# Mutating an antibody Fv against a peptide ABC transporter substrate-binding protein

The starting design was an antibody Fv positioned on a largely helical face of a Planctomycetia peptide ABC transporter substrate-binding protein, possibly a single domain of it. All structures and effects on binding described here came from a prediction model, not from laboratory experiments.

Target sequence: MVRQISEADWRILRQLEPIARDRFCDRILSEVVGRATDATVGSHERYLAVYRLLEKRDRALSDAFDGLRRSTAFLQLARMRSLGLITEEEFARFSPETRQVVAVFSGDSQA

Starting design: VH: EVQLVESGGGLIQPGGSLRLSCAASGLTLSKYAISWVRQAPGKGLEWVSVLFTPSFMFYAGSVKGRFTISRDNSKNTLYLQMNSLRAEDTAVYYCARSRFQKGMDVWGQGTTVTVSS VL: DIQMTQSPSSLSASVGDRVTITCRASQSVNSYLNWYQQKPGKAPKLLIYAASSLQSGVPSRFSGSGSGTDFTLTISSLQPEDFATYYCQQTYEFPRFTFGPGTKVDIK

Modelled complex:
Amino acid sequence: MVRQISEADWRILRQLEPIARDRFCDRILSEVVGRATDATVGSHERYLAVYRLLEKRDRALSDAFDGLRRSTAFLQLARMRSLGLITEEEFARFSPETRQVVAVFSGDSQA
Amino acid sequence: EVQLVESGGGLIQPGGSLRLSCAASGLTLSKYAISWVRQAPGKGLEWVSVLFTPSFMFYAGSVKGRFTISRDNSKNTLYLQMNSLRAEDTAVYYCARSRFQKGMDVWGQGTTVTVSS
Amino acid sequence: DIQMTQSPSSLSASVGDRVTITCRASQSVNSYLNWYQQKPGKAPKLLIYAASSLQSGVPSRFSGSGSGTDFTLTISSLQPEDFATYYCQQTYEFPRFTFGPGTKVDIK
């Protein structure tokens, strides 16, 4: 039987998505500030470091958040969790089925 | 050592049924998403089905309603029950651990299903 | 459904050549794109996941690039053991994990 995320869990994810996105952007902005203000590195190299950082982080941001819909929800929730953007308390709000699917989907939780 | 071993392939007539098995060692199947992928002679790879949990599984449109994926945790074995078989189901069938964020990293050796008169 | 294409469908190259294989998705798959190598009579082997991440144990001559709809697998210096068929696979449009049609690499 083909299944997707329950409507109850989808509503929880929609509420958490903008919070998780903001957390990631805050983390990225902190990294940018660190790179931009490192007085031990010349200005041109600092500029390049910021550019490369943003390139890499934009891919991660896109993978976690872009195109979020019911058919991608488990994948993107798993990605948000792997990036540390969802607290354990927030994750506990999802149904046991969703939590198990996300754990199995990531494949990293149990050796 | 992580290993997946398929079995149960053979020659069957159109309309027949067959059950494939995928026995795992070195990993607990219930902790991972496991897929069936098939390859017709001289053709490319085609994803067939994936099992996440007993209540959460998916099928390719070409097999939906005819094939059933399941797992027996006590035997650490995945199954593919294939009913109403057709000539186009002829293929080598692989099981694979599906780590969707990190790819299909463990594959079995395959078992061959031939559907012909 | 997301359709995957690969080009070329086959190629022949000499040992030491740089080989480039392209994969195109009919709509964006972000970075959810894997590459597999398959030798005759054997199961596929994962080479690259997440568009550009090299799987453990895969030689560094293999690399992947791209995001969205266009992806490239590069073999920087072709070796005799690289004779195989190469498949891309998208895992973005769950649950249909679509493979590309494959690219056969022959070595003289």
């Amino acid at each position: 039987m083909v299944r997707q995320i329950s409507e109850a869990d989808w509503r929880i994810l929609r509420q958490l998505e903008p919070i998780a996105r903001d957390r990631f952007c805050d983390r990225i902005l902190s990294e940018v500030v660190g790179r931009a203000t490192d007085a031990t590195v010349g200005s041109h190299e600092r500029y390049l470091a910021v550019y490369r950082l943003l390139e890499k982080r934009d891919r991660a941001l896109s993978d976690a958040f872009d195109g979020l819909r019911r058919s991608t929800a488990f994948l993107q929730l798993a990605r948000m969790r792997s990036l540390g953007l969802i607290t354990e308390e927030e994750f506990a709000r999802f149904s046991p089925e969703t939590r198990q699917v996300v754990a199995v989907f990531s494949g990293d939780s149990q050796a | 050592e992580v290993q997946l071993v398929e079995s149960g392939g053979g020659l069957i007539q159109p309309g027949g049924s067959l059950r494939l098995s995928c026995a795992a060692s070195g990993l607990t199947l219930s902790k991972y998403a496991i897929s069936w992928v098939r390859q017709a002679p001289g053709k490319g790879l085609e994803w067939v089905s994936v099992l996440f949990t007993p209540s959460f599984m998916f099928y390719a449109g070409s097999v939906k309603g005819r094939f059933t994926i399941s797992r027996d945790n006590s035997k650490n074995t995945l199954y593919l029950q294939m009913n109403s078989l057709r000539a186009e189901d002829t293929a080598v069938y692989y099981c694979a651990r599906s780590r969707f964020q990190k790819g299909m990293d463990v594959w079995g050796q395959g078992t061959t299903v031939t559907v012909s008169s | 459904d997301i359709q995957m294409t690969q080009s070329p469908s086959s190629l022949s190259a000499s040992v030491g050549d740089r080989v480039t294989i392209t994969c195109r998705a009919s709509q964006s798959v972000n970075s959810y794109l894997n590459w597999y190598q398959q030798k005759p009579g054997k199961a596929p082997k994962l080479l690259i996941y997440a568009a550009s991440s090299l799987q453990s144990g895969v030689p560094s001559r293999f690399s992947g690039s791209g995001s969205g709809t266009d992806f490239t697998l590069t073999i920087s210096s072709l070796q005799p053991e690289d004779f195989a068929t190469y498949y891309c696979q998208q895992t973005y449009e769950f649950p249909r994990f679509t493979f590309g049609p494959g690219t056969k690499v022959d070595i003289k």

Residues are numbered sequentially along each chain. Heavy F52, F56 and F100 and light F94 lay against a hydrophobic patch that included target F74, V101 and F105. Light CDR-L1 and CDR-L3 reached a more polar stretch from target S62 to R69. Each round mutated the working design, the best one so far, and was compared with it.

## Round 1: heavy F56D and K102Y

Heavy F56, in CDR-H2, packed against target R3, F74 and V101, while heavy K102, in CDR-H3, had no consistent contact. The pair of mutations was predicted to be deleterious and was dropped.

Heavy D56 formed a salt bridge with target R3 but lost target F74 and V101. Heavy Y102 reached target S106. These gains probably could not repay the loss of a ring covering hydrophobic surface.

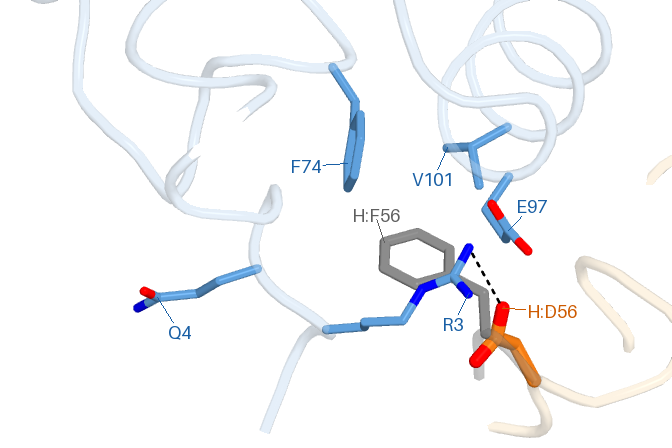
Heavy F56D near target R3, F74 and V101, with the old side chain gray, the new one orange and target residues blue. Throughout, dashed lines are the polar contacts of just the one model drawn; the discussion ignores those that don't recur across predictions.

## Round 2: heavy S55V and light N30F

Heavy S55 hydrogen-bonded to target R3 through its own backbone, and light N30 bonded to the backbone of target S62. The variant was predicted to bind far more weakly and was discarded.

The model could not place it reliably. Phenylalanine cannot reproduce asparagine's hydrogen bond, and branched valine may have strained CDR-H2, but neither effect was isolated.

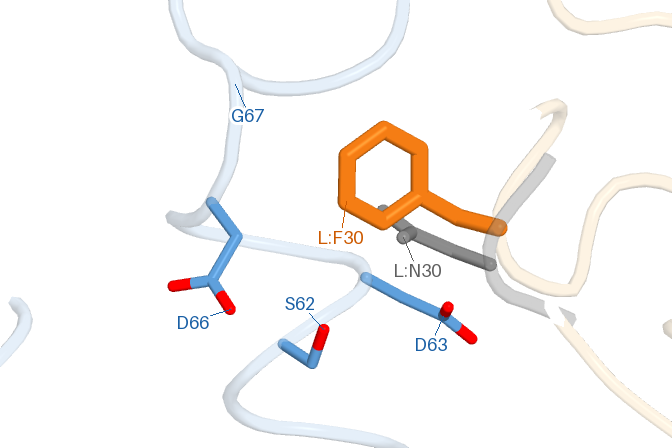
Light N30F near target S62, D63 and D66.

## Round 3: heavy F56Y and light S31R

Heavy F56 rested on target R3, F74 and V101, and the backbone of light S31 bonded to target D63. Weaker binding was predicted, so neither mutation was kept.

Heavy Y56 preserved the ring's contacts, whereas light R31 pressed against the similarly charged target R59. Light Y92 also lost target D66 and T72. Repulsion that displaced the light chain is a plausible explanation.

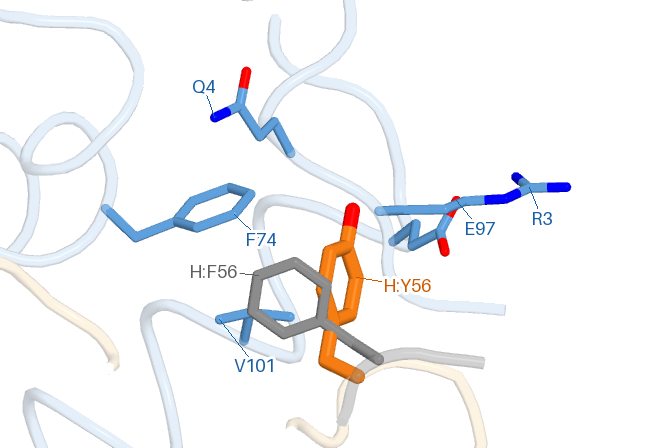
Heavy F56Y near target R3, F74 and V101.

## Round 4: light Y32R

Light Y32, in CDR-L1, packed on target D63 and L75 and hydrogen-bonded to the backbone of target D63. Arginine was predicted to be strongly deleterious and was not retained.

No reliable binding arrangement emerged. Although arginine could in principle pair with aspartate, this site probably favored a flat ring that could both cover leucine and reach the backbone.

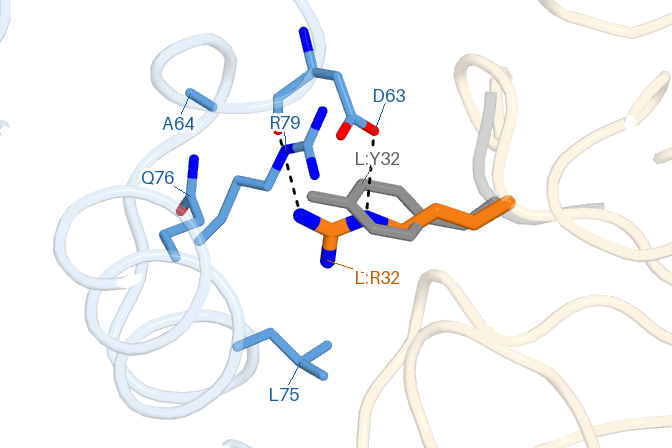
Light Y32R near target D63, L75 and R79.

## Round 5: heavy Y32F and light Y32H

Heavy Y32, in CDR-H1, only grazed target V104, Q110 and A111, while light Y32 sat against target D63 and L75. This combination was predicted to bind more weakly and was set aside.

Heavy F32 remained peripheral. Light H32 merely brushed target D63 and R79, and the neighboring light S31 lost its backbone bond. The smaller ring likely left tyrosine's space underfilled.

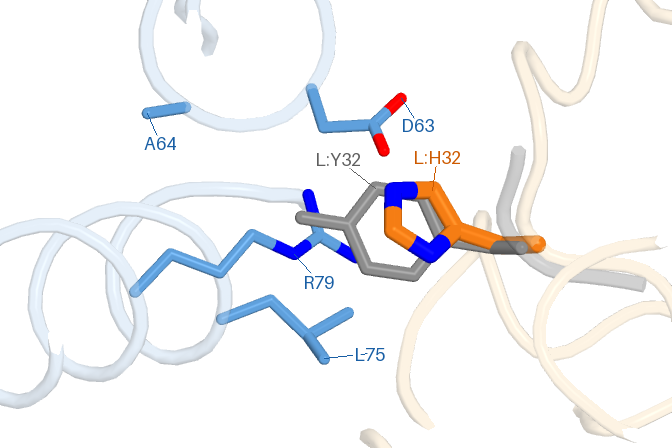
Light Y32H near target D63, L75 and R79.

## Round 6: heavy Y32D and light Y92V

Heavy Y32 lay at the interface's edge. Light Y92, in CDR-L3, packed on target T72 and bonded to the backbone of target D66. Together the mutations were predicted to be beneficial, and both entered the working design.

Heavy D32 hardly touched the target, and light V92 only skimmed target S71, T72 and L75. However, light F94 gained a backbone-to-backbone hydrogen bond with target S71. A smaller side chain may have let CDR-L3 settle closer.

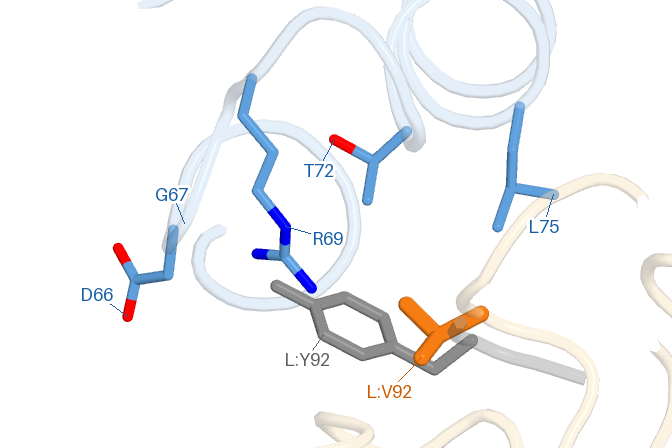
Light Y92V near target D66, T72 and L75.

## Round 7: heavy G26S

Heavy G26, in CDR-H1, had no lasting contact with the target. Serine was predicted to be neutral, and glycine stayed.

Heavy S26 made no steady contact either, which probably explains the indifference. Heavy K31 and R99 picked up contacts with target Q110 without evident benefit.

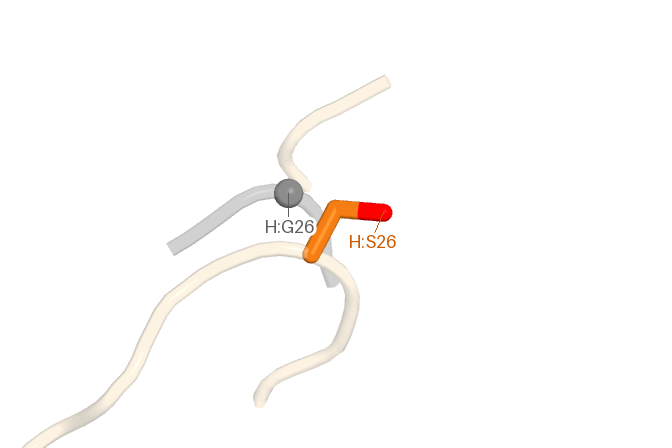
Heavy G26S, with no target residue near enough to be drawn.

## Round 8: light N30Y and S31A

Light N30 now bonded to the backbone of target D66, and light S31 bonded to target D63 through both backbone and side chain. The prediction was for much weaker binding, and the pair was rejected.

The variant had no dependable placement. Alanine removed serine's hydroxyl, and, as in round 2, an aromatic ring at light position 30 may have been too bulky.

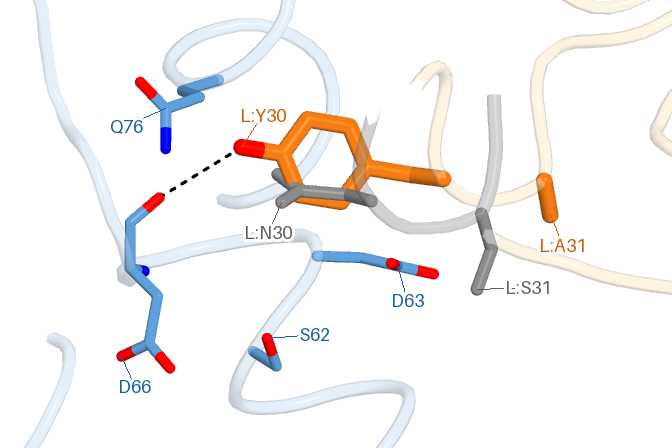
Light N30Y and S31A near target S62, D63 and D66.

## Round 9: heavy T28A and F52R

Heavy T28 made no steady contact, whereas heavy F52, in CDR-H2, packed on target V104 and F105. These mutations were predicted to be severely deleterious and were abandoned.

The model found no convincing fit. Heavy F52R was the likelier cause, since it put a charge where a ring had covered hydrophobic side chains.

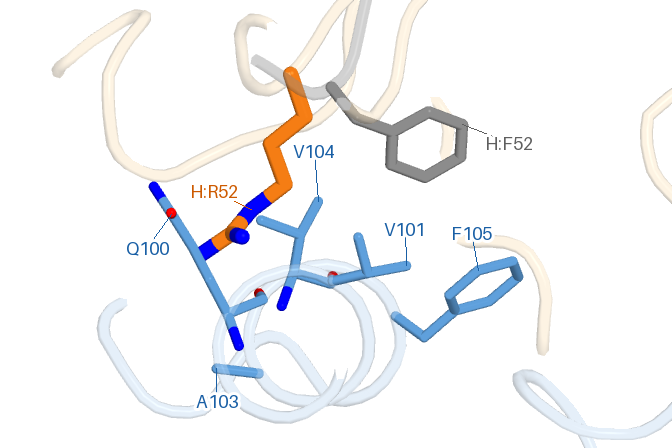
Heavy F52R, with the variant overlaid on the earlier design's pose, near target V101, V104 and F105.

## Round 10: heavy Q101E

Heavy Q101, in CDR-H3, loosely contacted target L75, A78, R79, S82 and F105. With glutamate, the Fv was predicted to bind more tightly, and this became the working design.

Heavy E101 formed a salt bridge with target R79 and a hydrogen bond with target S82. Heavy F100 gained packing on target A78, and heavy A33 a backbone bond with target V104. Adding complementary charge with almost no change in shape probably steadied the loop.

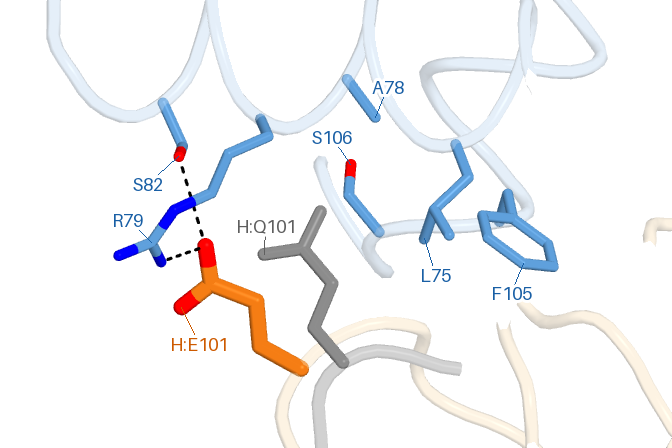
Heavy Q101E near target A78, R79 and S82.

## Round 11: light Y32W and F94Y

Light Y32 contacted target D63 and L75. Light F94 packed on target F74 and F105 and shared a backbone bond with target S71. Enlarging both was predicted to weaken binding greatly, so the working design stood.

Both rings kept their packing, and light W32 also reached target R79. However, backbone bonds to target D63, S71, V104 and F105 disappeared across both chains. The extra bulk may have shifted the whole Fv.

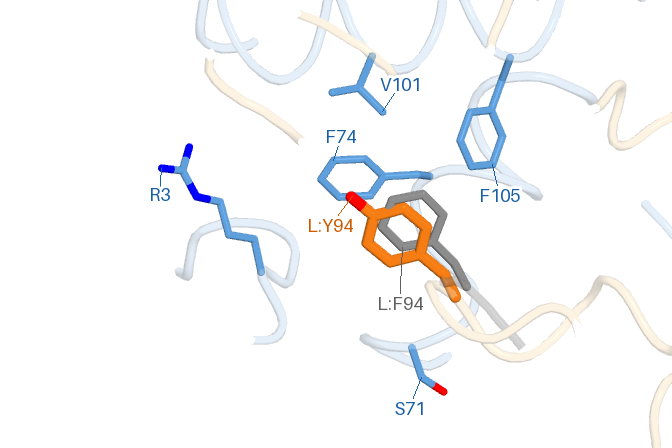
Light F94Y near target S71, F74 and F105.

## Round 12: light N30L and E93D

Light N30 packed on target D63 and bonded to the backbone of target D66. Light E93 made a salt bridge with target R69 and a hydrogen bond with target S71. The pair was predicted to be beneficial and was carried forward.

Light L30 kept only the packing on target D63, and light D93 had no steady contact. The contacts do not explain the gain, but those polar bonds were apparently dispensable.

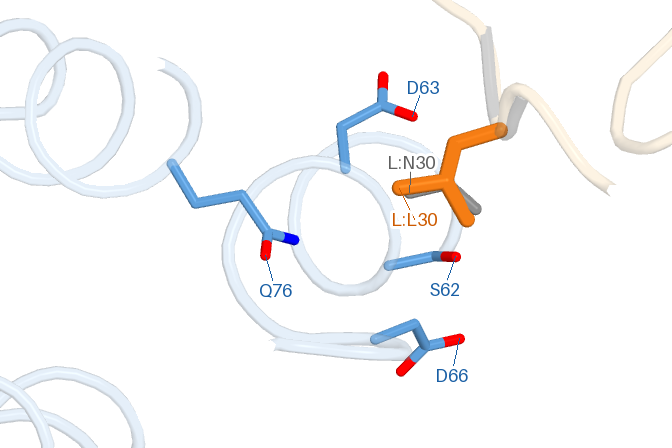
Light N30L near target S62, D63 and D66.

## Round 13: light T91N

Light T91, in CDR-L3, made glancing contact with target L75. Asparagine was predicted to be deleterious and was not adopted.

Light N91 touched the same leucine just as faintly, leaving the loss unexplained by target contacts. Threonine may have supported the loop's shape.

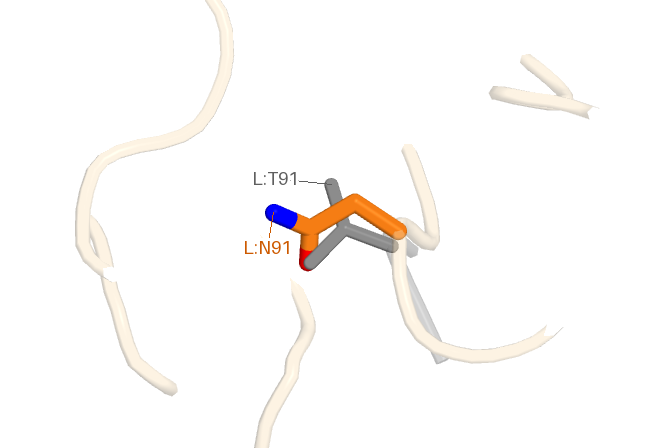
Light T91N, with no target residue close enough to be shown.

## Round 14: heavy D32Y and F100V

Heavy D32 brushed target V104 and G107. Heavy F100, in CDR-H3, packed against target L75, A78, R79, S82, F105 and S106. The variant was predicted to bind more weakly and went no further.

Heavy Y32 packed on target G107. Heavy V100 retained a backbone bond with target F105 but packed only on target L75 and F105. Valine was probably too short to fill the space between the helices.

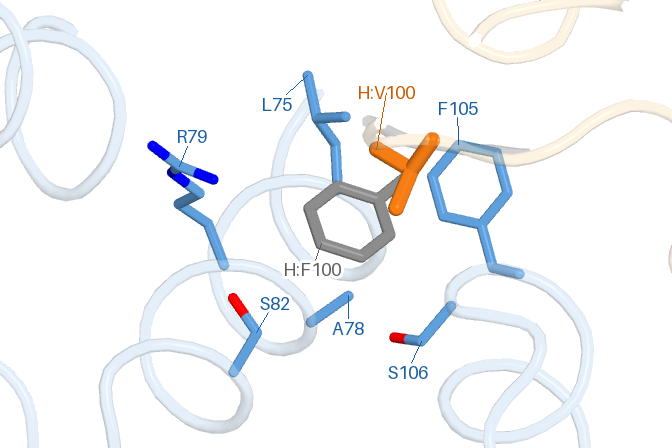
Heavy F100V near target L75, A78, R79, S82 and F105.

## Round 15: heavy D32Y

Heavy D32, marginally touching target V104 and G107, was reverted to tyrosine on its own. The change was predicted to be neutral, and aspartate remained.

Heavy Y32 packed on target G107 and D108 and bonded to the latter, while heavy K31 lost target S109. This tolerance implicated heavy F100V in round 14's loss. It also suggested that light Y92V drove round 6's gain, although the background differed.

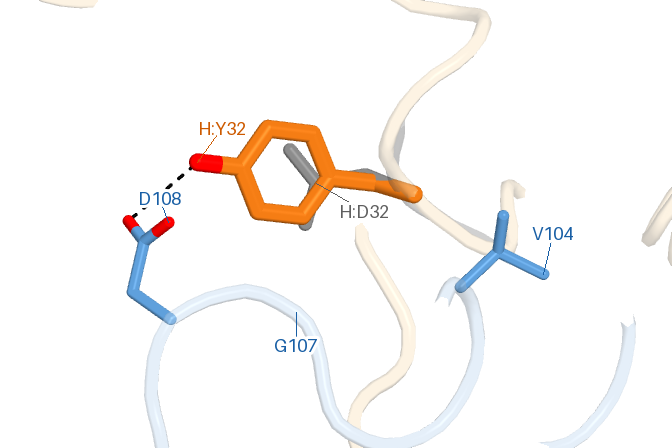
Heavy D32Y near target V104, G107 and D108.

## The final design

The best design came from round 12 and carried heavy Y32D and Q101E with light N30L, Y92V and E93D. It was predicted to bind far more tightly than the start, with a confidently modelled interface.

Final design: VH: EVQLVESGGGLIQPGGSLRLSCAASGLTLSKDAISWVRQAPGKGLEWVSVLFTPSFMFYAGSVKGRFTISRDNSKNTLYLQMNSLRAEDTAVYYCARSRFEKGMDVWGQGTTVTVSS VL: DIQMTQSPSSLSASVGDRVTITCRASQSVLSYLNWYQQKPGKAPKLLIYAASSLQSGVPSRFSGSGSGTDFTLTISSLQPEDFATYYCQQTVDFPRFTFGPGTKVDIK

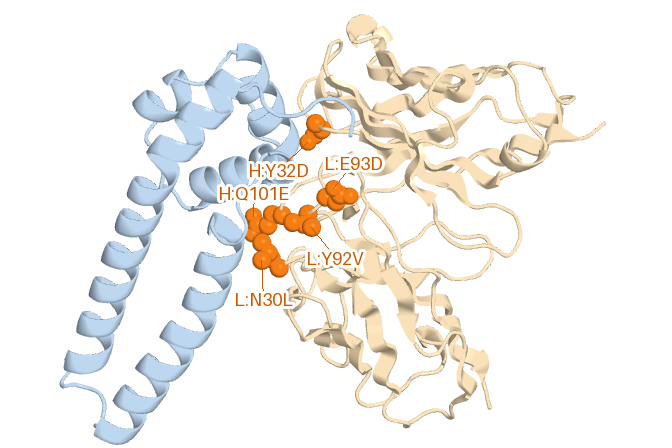
The whole final complex, with the target pale blue, the binder pale orange and side chains that differ from the start as orange spheres.

## What this target wants from a binder

The predictions favored phenylalanines at heavy 52, 56 and 100 and light 94, covering the hydrophobic surface of target F74, L75, V101, V104 and F105. Beside that core, they favored light Y32 and S31 against target D63, and threonine at light 91.

Glutamate was preferred at heavy 101, near target R79, although its salt bridge was not among the final model's steady contacts. Valine at light 92, leucine at light 30 and aspartate at light 93 were favored as parts of pairs. Heavy 26 and 32 tolerated the alternatives tested singly.

The predictions argued against replacing light Y32, shrinking heavy F100 or putting charge in the hydrophobic core. They also disfavored aromatic rings at light 30 and positive charge at light 31, near target R59. Most of these warnings rested on paired mutations, so individual blame remained an inference.